Variants of a minibinder against a polyketide cyclase

A valine on one strand of the target, a polyketide cyclase from Actinomycetota, lay at the heart of the binding site, offering a nonpolar side chain to cover and a backbone to hydrogen-bond with. Around it were more nonpolar residues from neighboring strands and loops, the end of a helix, and several acidic side chains. The binder was an 82-residue minibinder. All structures here were computed, so every effect on binding should be read as a prediction and not a measurement.

Target sequence: MRTTPEAFTHYLAAWNEPDPDRIRGHLDVAVGEHVAFVDPANTAMCPDRLEALIREAHEGLPAAEYVRTSGIDGHNGRYRYRWEVRIDGETVAAGMDFTTVDASGRLQRIDGFFGDFPDREGE

Starting binder sequence: SVERIFRENLSLKDAGELPMIVFKYLSAVGVPKRDARIQRMKKEERGDIVEFTFLVETKAGELYRVRLRFRGNNLIIFVKQL

Modelled complex:
């Protein structure tokens, strides 16, 4: 039997929170004190930096909706899922996250990848 | 106002994050990323062309239209201040 941590619901809520003053409340229950977020363009190595990253994303993309487009697959505290960023209902970015959770069930590591895998022969 | 046109060898499949392309070419015309807000987007498909039109507002209230036109491995970027 598998129980998906509630942290993922709160994490997505942080990205979709329209009130910047409420973002941290979602992160406080979603991520651990030592959270490490890394994707191709950004790093955030603590909740303060992750909050700042989300605020900055909202400033540039005020109409964006963040959507988890798959279920959450997981084992041994490691989880993965697909996501999209949508503006006016159309996808402007898509990718996947690989994550770990800490002993309290909060996100410890969030590694983001954009797009599909490259072709094997083209590298 | 004058429309600036840029070209890349890039397919939609390989483009990744479209807003990053929009911000890149706004920066190329003197609009820093931190000043740009993508307010709206519209996607249109016609034959083998997929085109994305972004409405961008600066912190100073200036409006820009950025179009990304994909055809095969070719991307054309149109940037115009409205």
């Amino acid at each position: 039997m598998r129980t998906t941590p509630e942290a993922f619901t709160h994490y997505l809520a942080a990205w979709n929170e329209p009130d910047p003053d409420r973002i941290r409340g979602h992160l406080d229950v979603a991520v651990g004190e030592h959270v490490a977020f890394v994707d191709p363009a950004n790093t955030a190595m603590c909740p303060d930096r992750l909050e700042a990253l989300i605020r900055e994303a909202h400033e540039g993309l005020p109409a964006a909706e963040y959507v988890r487009t798959s279920g959450i697959d997981g084992h041994n505290g490691r989880y993965r899922y697909r996501w999209e960023v949508r503006i006016d209902g159309e996808t402007v970015a898509a990718g996947m996250d690989f994550t770990t959770v800490d002993a309290s069930g909060r996100l410890q590591r969030i590694d983001g990848f954009f797009g599909d895998f490259p072709d094997r022969e083209g590298e | 106002s004058v429309e600036r046109i840029f070209r890349e060898n890039l397919s939609l499949k390989d483009a990744g994050e479209l807003p990053m392309i929009v911000f890149k070419y706004l920066s190329a015309v003197g609009v820093p990323k931190r000043d740009a807000r993508i307010q709206r987007m519209k996607k249109e498909e016609r034959g083998d062309i997929v085109e994305f039109t972004f409405l961008v507002e600066t912190k100073a209230g200036e409006l820009y239209r950025v179009r990304l036109r994909f055809r095969g491995n070719n991307l054309i970027i149109f940037v115009k201040q409205l």

That valine, target V92, was covered by L18 and P19 from the binder's first helix, M41 from its second strand and F54 from its third. Backbone hydrogen bonds joined binder L18 to target V92 and binder I38 to target G60. The binder's K13 and R40 formed salt bridges with the target's D119 and D88, respectively. Each mutant carried one replacement in the binder and was compared with the working design, the best sequence up to that point, beginning with this one.

The first mutant, I38→Q, was predicted to bind far more weakly. On the binder's second strand, I38 had rested against target L61 while its backbone bonded to target G60. With glutamine, the model could not place the binder reliably. Glutamine can make the same backbone bond, so the likelier cause was a polar amide taking the place of a branched hydrocarbon beside a leucine.

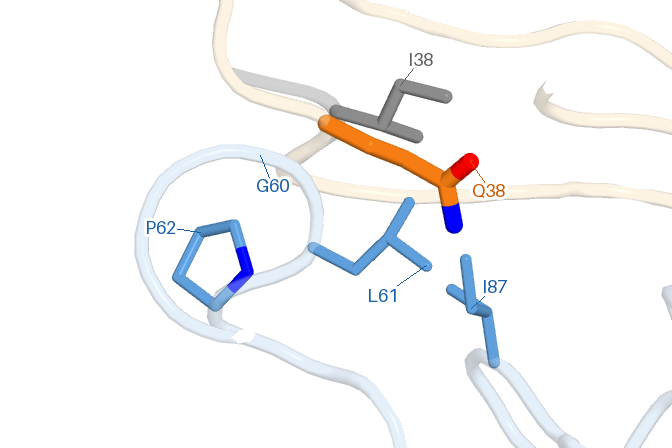
I38→Q laid onto the earlier design's pose, with the old side chain in gray, the new one in orange, and target G60, L61, P62 and I87 in blue. Only one of the repeated predictions is pictured each time, with dashes for its possible hydrogen bonds; the text counts only contacts that most of the models share.

The replacement K13→L was predicted to diminish binding. From a binder loop, the lysine had formed a salt bridge with target D119, whereas leucine made no consistent contact with the target. An uncharged side chain presumably had little to offer that aspartate, and K13 stayed.

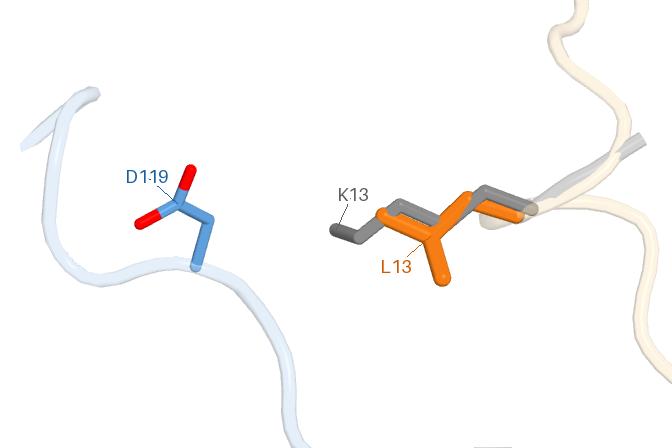
The binder's K13→L replacement, shown with target D119.

With Q39→W, the design was much less likely to bind, by the model. Q39, on the second strand, had only grazed target P62 and A63, and the tryptophan mutant had no dependable bound arrangement. Losing such light contacts hardly explained so large an effect. The bulky indole may have lacked room beside that target loop.

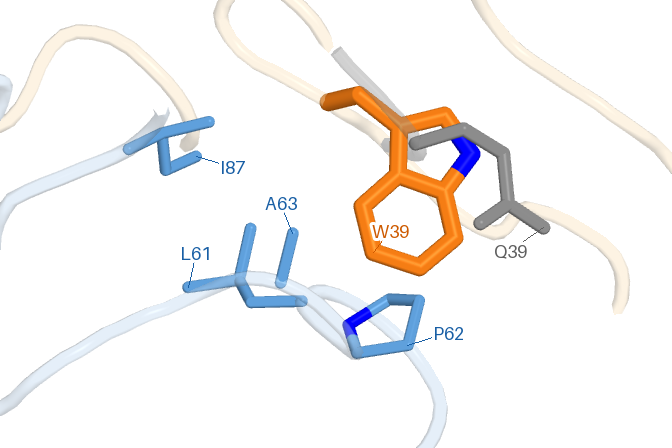
Q39→W superimposed on the earlier design's pose, near target L61, P62, A63 and I87.

The M41→W mutant was expected to be a far weaker binder. Methionine had lain against target I87, E90 and V92, with a backbone hydrogen bond to target D88. Once tryptophan took its place, the binder's position became uncertain. A flexible chain can bend to fit among close neighbors, and a large rigid ring probably could not.

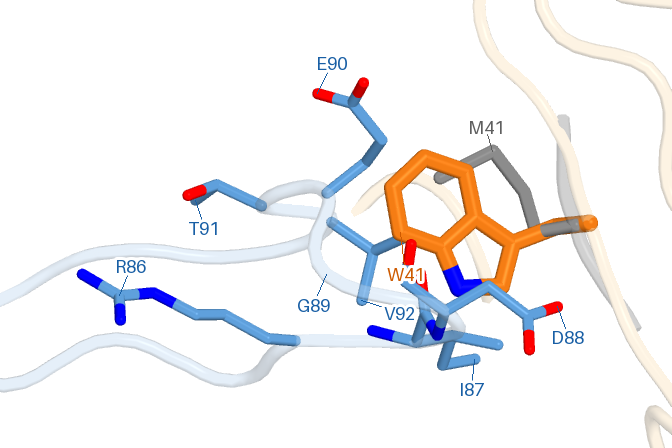
M41→W laid onto the earlier design's pose, alongside the target segment from R86 to V92.

In the binder's first helix, P19→A was predicted to diminish binding sharply. The proline had touched both target L61 and V92, bridging two nonpolar parts of the site, and the alanine mutant gave no trustworthy complex. Proline offers a compact hydrocarbon ring and restricts the backbone near the start of a helix, and losing either property could have mattered.

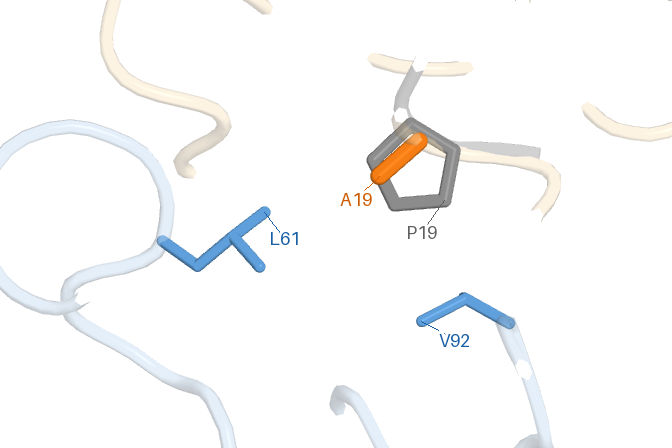
P19→A in the binder, with target L61 and V92.

Another mutant at that position, P19→N, was predicted to bind much more weakly. The model found no convincing placement to compare with proline's fit against target L61 and V92. Since neither a small nonpolar residue nor a polar one could stand in, the position seemed to depend on proline's particular shape or rigidity. The starting sequence remained the working design.

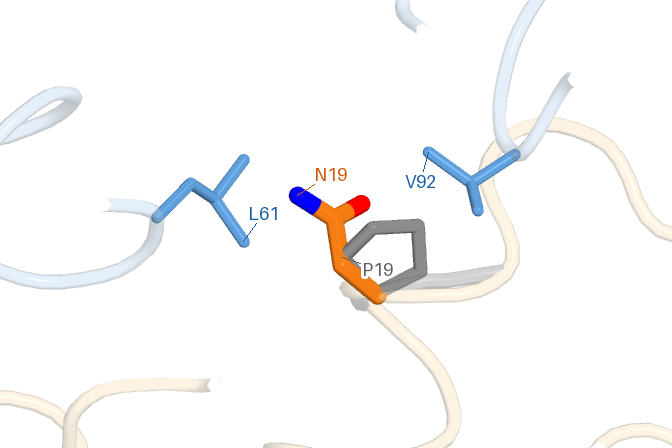
P19→N overlaid on the earlier design's pose, next to target L61 and V92.

In the loop just before the first helix, E17→N was predicted to boost binding greatly. Asparagine lay against target A93 and F114, as glutamate had. The differences appeared nearby, where binder G16 gained a backbone-to-backbone hydrogen bond with target A94 and binder M20 came into contact with target F114. A shorter, neutral side chain plausibly let the loop settle closer to this nonpolar patch, since a carboxylate is costly to take out of water. This mutant became the working design, and N17 was carried forward.

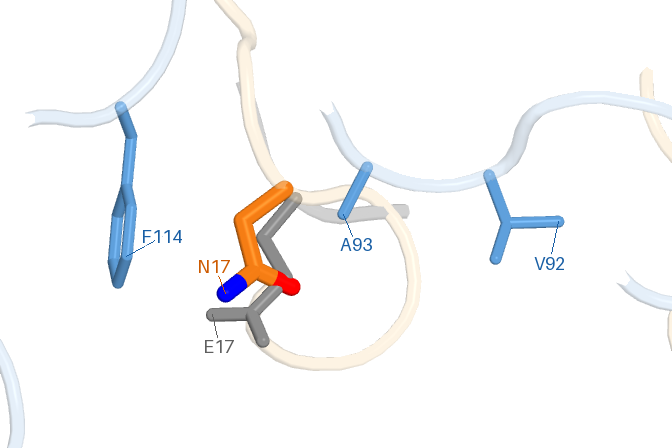
The binder's E17→N replacement beside target V92, A93 and F114.

Made on that new background, K43→M left the design far less likely to bind, by the model. The lysine, on the second strand, had leaned against target E90, and with methionine the binder could not be docked with any certainty. Although no salt bridge was seen there in the working design, a positive charge may have helped the binder approach this acidic edge of the site.

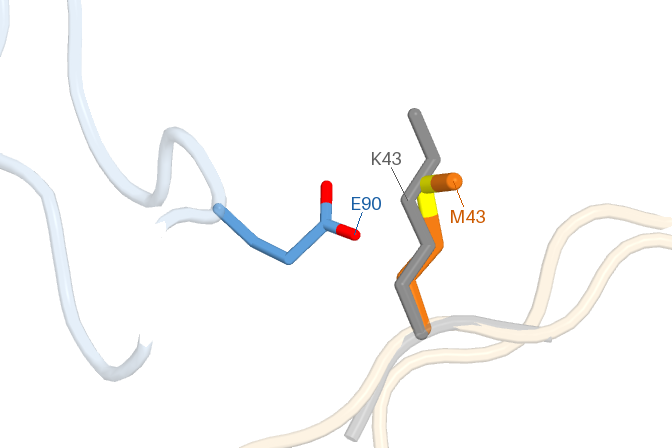
K43→M placed on the earlier design's pose, with target E90.

The mutant carrying M41→H was expected to be a weaker binder. Histidine kept methionine's contacts with target I87, E90 and V92, but not the backbone hydrogen bond to target D88, and binder R40 lost its salt bridge to the same aspartate. Binder M20 gained a contact with target A41, and binder K43 a salt bridge with target E90, apparently without making up the difference. Taken with the tryptophan result, this suggested that a ring at binder position 41 disturbed the strand's fit against target D88.

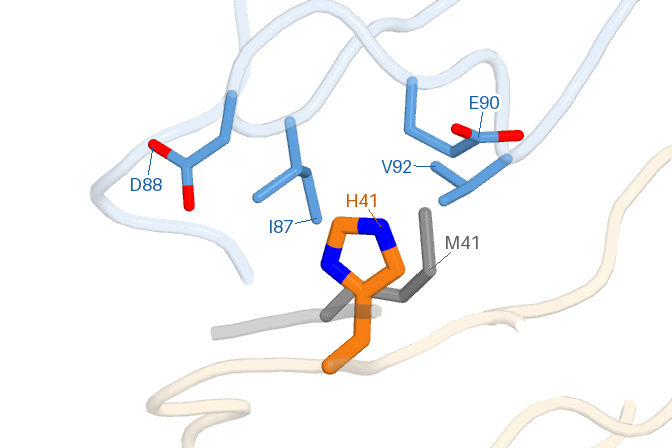
M41→H in the binder, among target I87, D88, E90 and V92.

On the third strand, F54→V was predicted to diminish binding severely. Phenylalanine had reached target V92, while the valine mutant had no well-defined place on the target. Valine is also nonpolar but probably could not span the distance. It may also have left a gap in the binder's own packing.

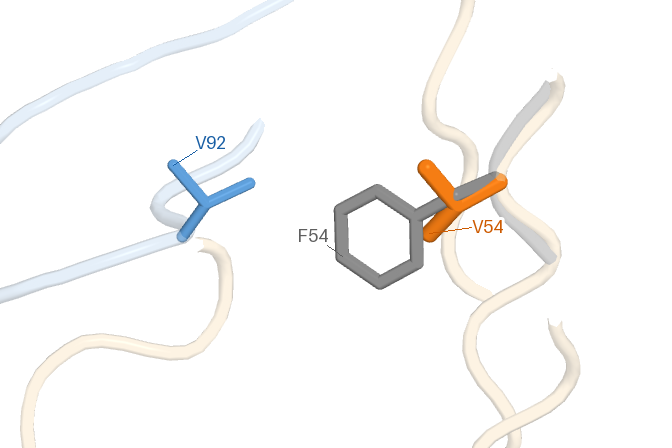
F54→V superimposed on the earlier design's pose, with target V92.

The K13→Y mutant was predicted to bind more weakly than the working design. Tyrosine lay against target D116, but lysine's salt bridge with target D119 was gone. Leucine and tyrosine had now both fallen short in this binder loop, which pointed to the positive charge as the useful feature.

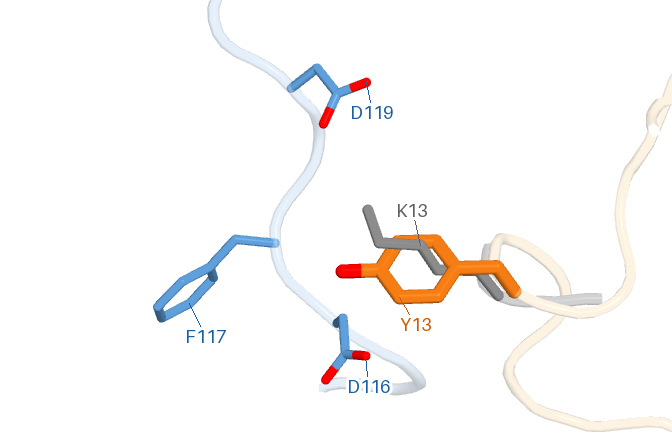
The binder's K13→Y replacement near target D116, F117 and D119.

With M41→A, the design was predicted to bind more tightly. Alanine gave up methionine's contacts with target E90 and V92, while keeping the contact with target I87 and the backbone hydrogen bond to target D88. Binder K43 also gained a backbone hydrogen bond to target E90. Set beside tryptophan and histidine, the result suggested that space was limited here, and that a small side chain let the binder's strand lie closer to the target. Alanine joined N17 in the working design.

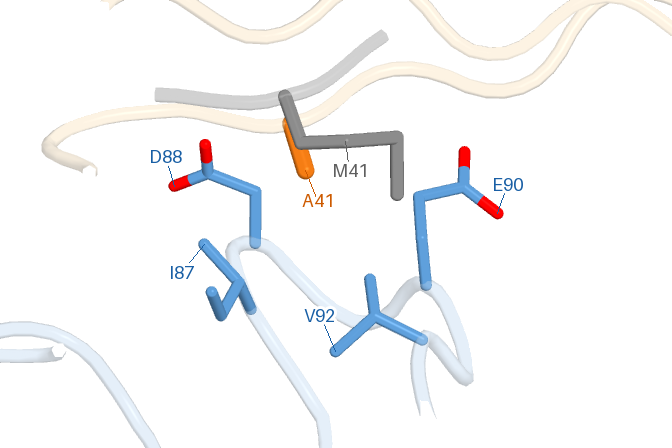
M41→A in the binder, with target I87, D88, E90 and V92.

Predicted binding was about the same after Q39→K. In the working design, glutamine only brushed target P62, A63, I87 and D88, and lysine made a firmer contact with P62 to no clear benefit. The position seemed to accept slender, flexible side chains, though it had not accepted tryptophan. Q39 was retained.

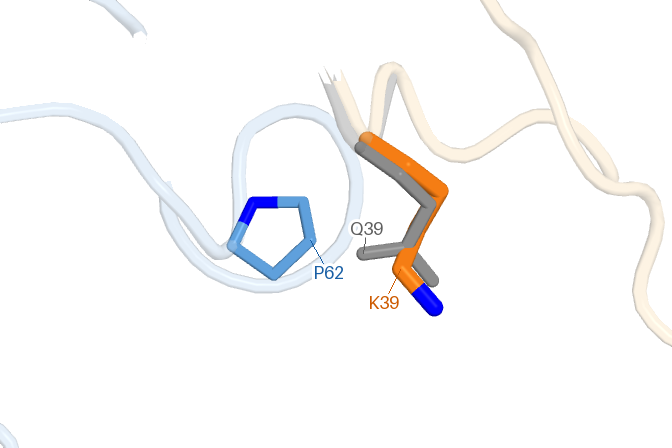
The binder's Q39→K replacement next to target P62.

The F23→Q mutant was expected to bind about as well as the working design. From the first helix, phenylalanine had covered target G60 and L61, whereas glutamine had no lasting contact with the target. That aromatic contact apparently contributed little, perhaps because binder P19 and I38 also met target L61. The replacement was not kept.

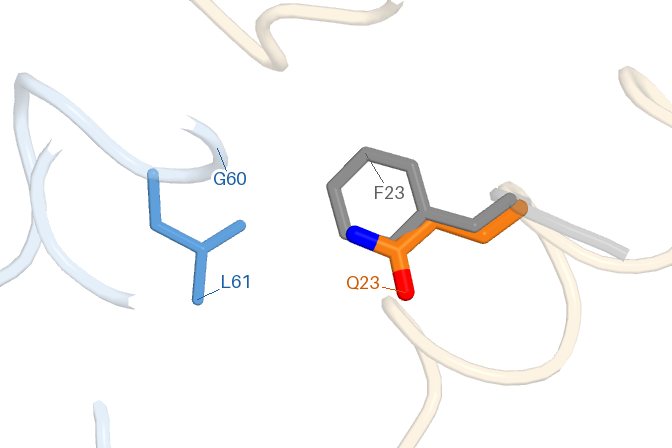
F23→Q in the binder, shown with target G60 and L61.

On the binder's fifth strand, I76→T left predicted binding essentially unchanged. Neither isoleucine nor threonine engaged the target in any consistent way, so a neutral result fitted a position outside the interface. The working design kept I76.

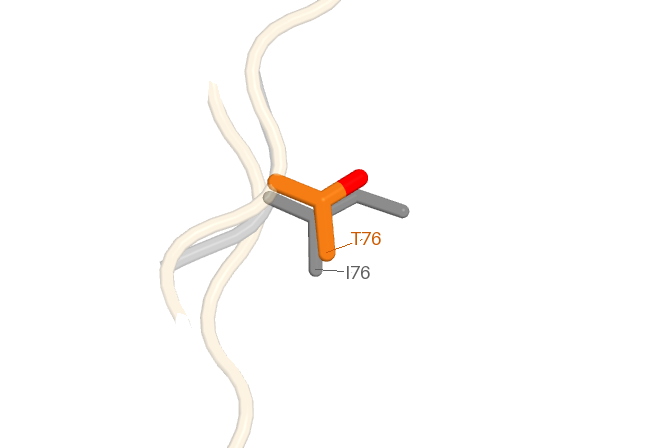
The binder's I76→T replacement, with no target residue near enough to be drawn.

A mutant with R40→K was about as likely to bind as the working design, by the model. Arginine, on the second strand, had lain against target D88 and formed a salt bridge with it, while lysine only skimmed target I87 and D88. Either that salt bridge added little or a nearby positive charge was enough, and this mutant could not distinguish the two. R40 stayed.

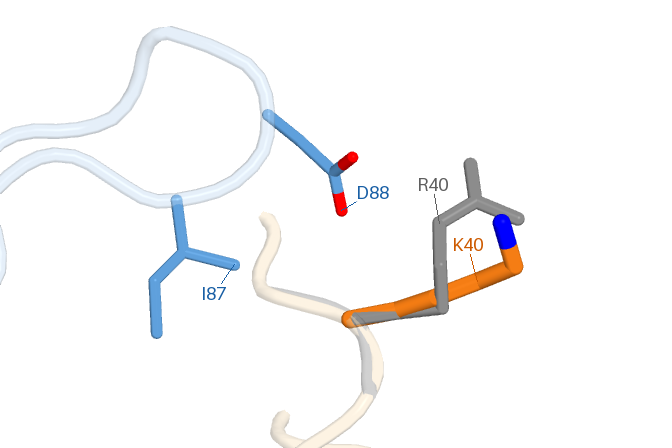
R40→K in the binder, beside target I87 and D88.

Back in the first helix, F23→S was predicted to make little difference to binding. Serine did not maintain phenylalanine's contacts with target G60 and L61, or form steady new ones. As with glutamine, the ring appeared dispensable, but removing it brought no advantage and F23 was left in place.

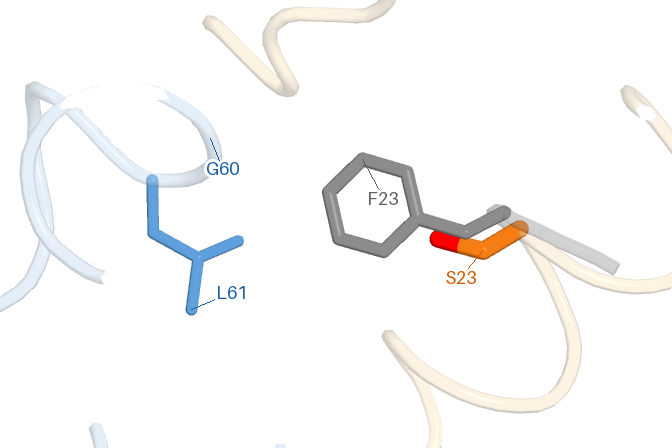
The binder's F23→S replacement, with target G60 and L61.

The A36→S mutant was expected to be neither a stronger nor a weaker binder. At this position on the second strand, alanine and serine alike made only glancing contact with target E59 and G60. The added hydroxyl seemed to find no useful partner, and it was not carried forward.

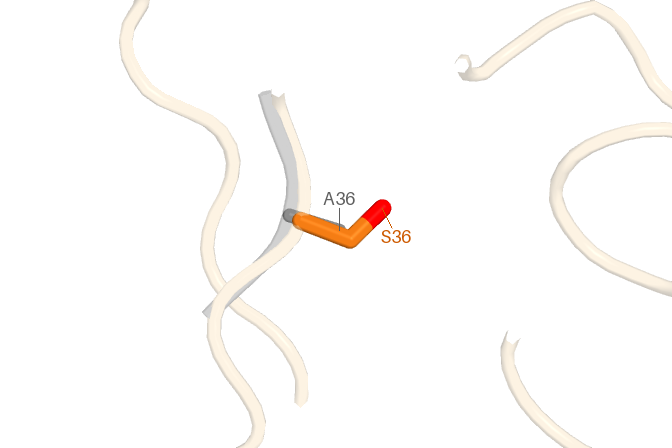
A36→S in the binder, with no target residue close enough to be shown.

The best design of the series combined E17→N and M41→A. It was predicted to bind far more tightly than the starting sequence, and its interface was modeled with confidence.

Final binder sequence: SVERIFRENLSLKDAGNLPMIVFKYLSAVGVPKRDARIQRAKKEERGDIVEFTFLVETKAGELYRVRLRFRGNNLIIFVKQL

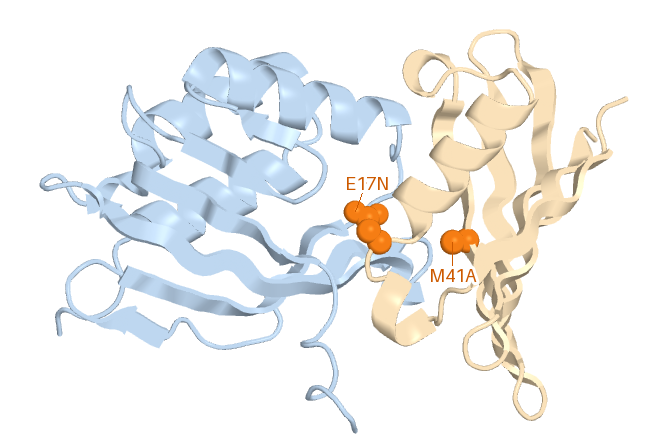
The whole final complex, with the target in pale blue, the binder in pale orange, and the side chains from E17→N and M41→A as orange spheres.

Overall, the predictions favored a binder that covered the target's V92 and L61 with well-fitted nonpolar side chains: proline at binder position 19, isoleucine at 38 and phenylalanine at 54. Binder L18 belonged to the same cluster but was never varied. Around that center, the preferred design made backbone hydrogen bonds with target G60, D88, E90, V92 and A94. The predictions favored neutral asparagine over glutamate at binder position 17, facing target A93 and F114, and a small alanine at binder position 41, facing target I87. They also favored lysines at binder positions 13 and 43, near the target's acidic D119 and E90.

Binder positions 23, 36 and 76 tolerated the polar replacements tried, and 39 and 40 tolerated lysine. By the model, the things to avoid in the binder were tryptophan at 39, rings at 41, a return to glutamate at 17, loss of the positive charge at 13 or 43, and smaller or more polar substitutes in the nonpolar cluster formed by 19, 38 and 54.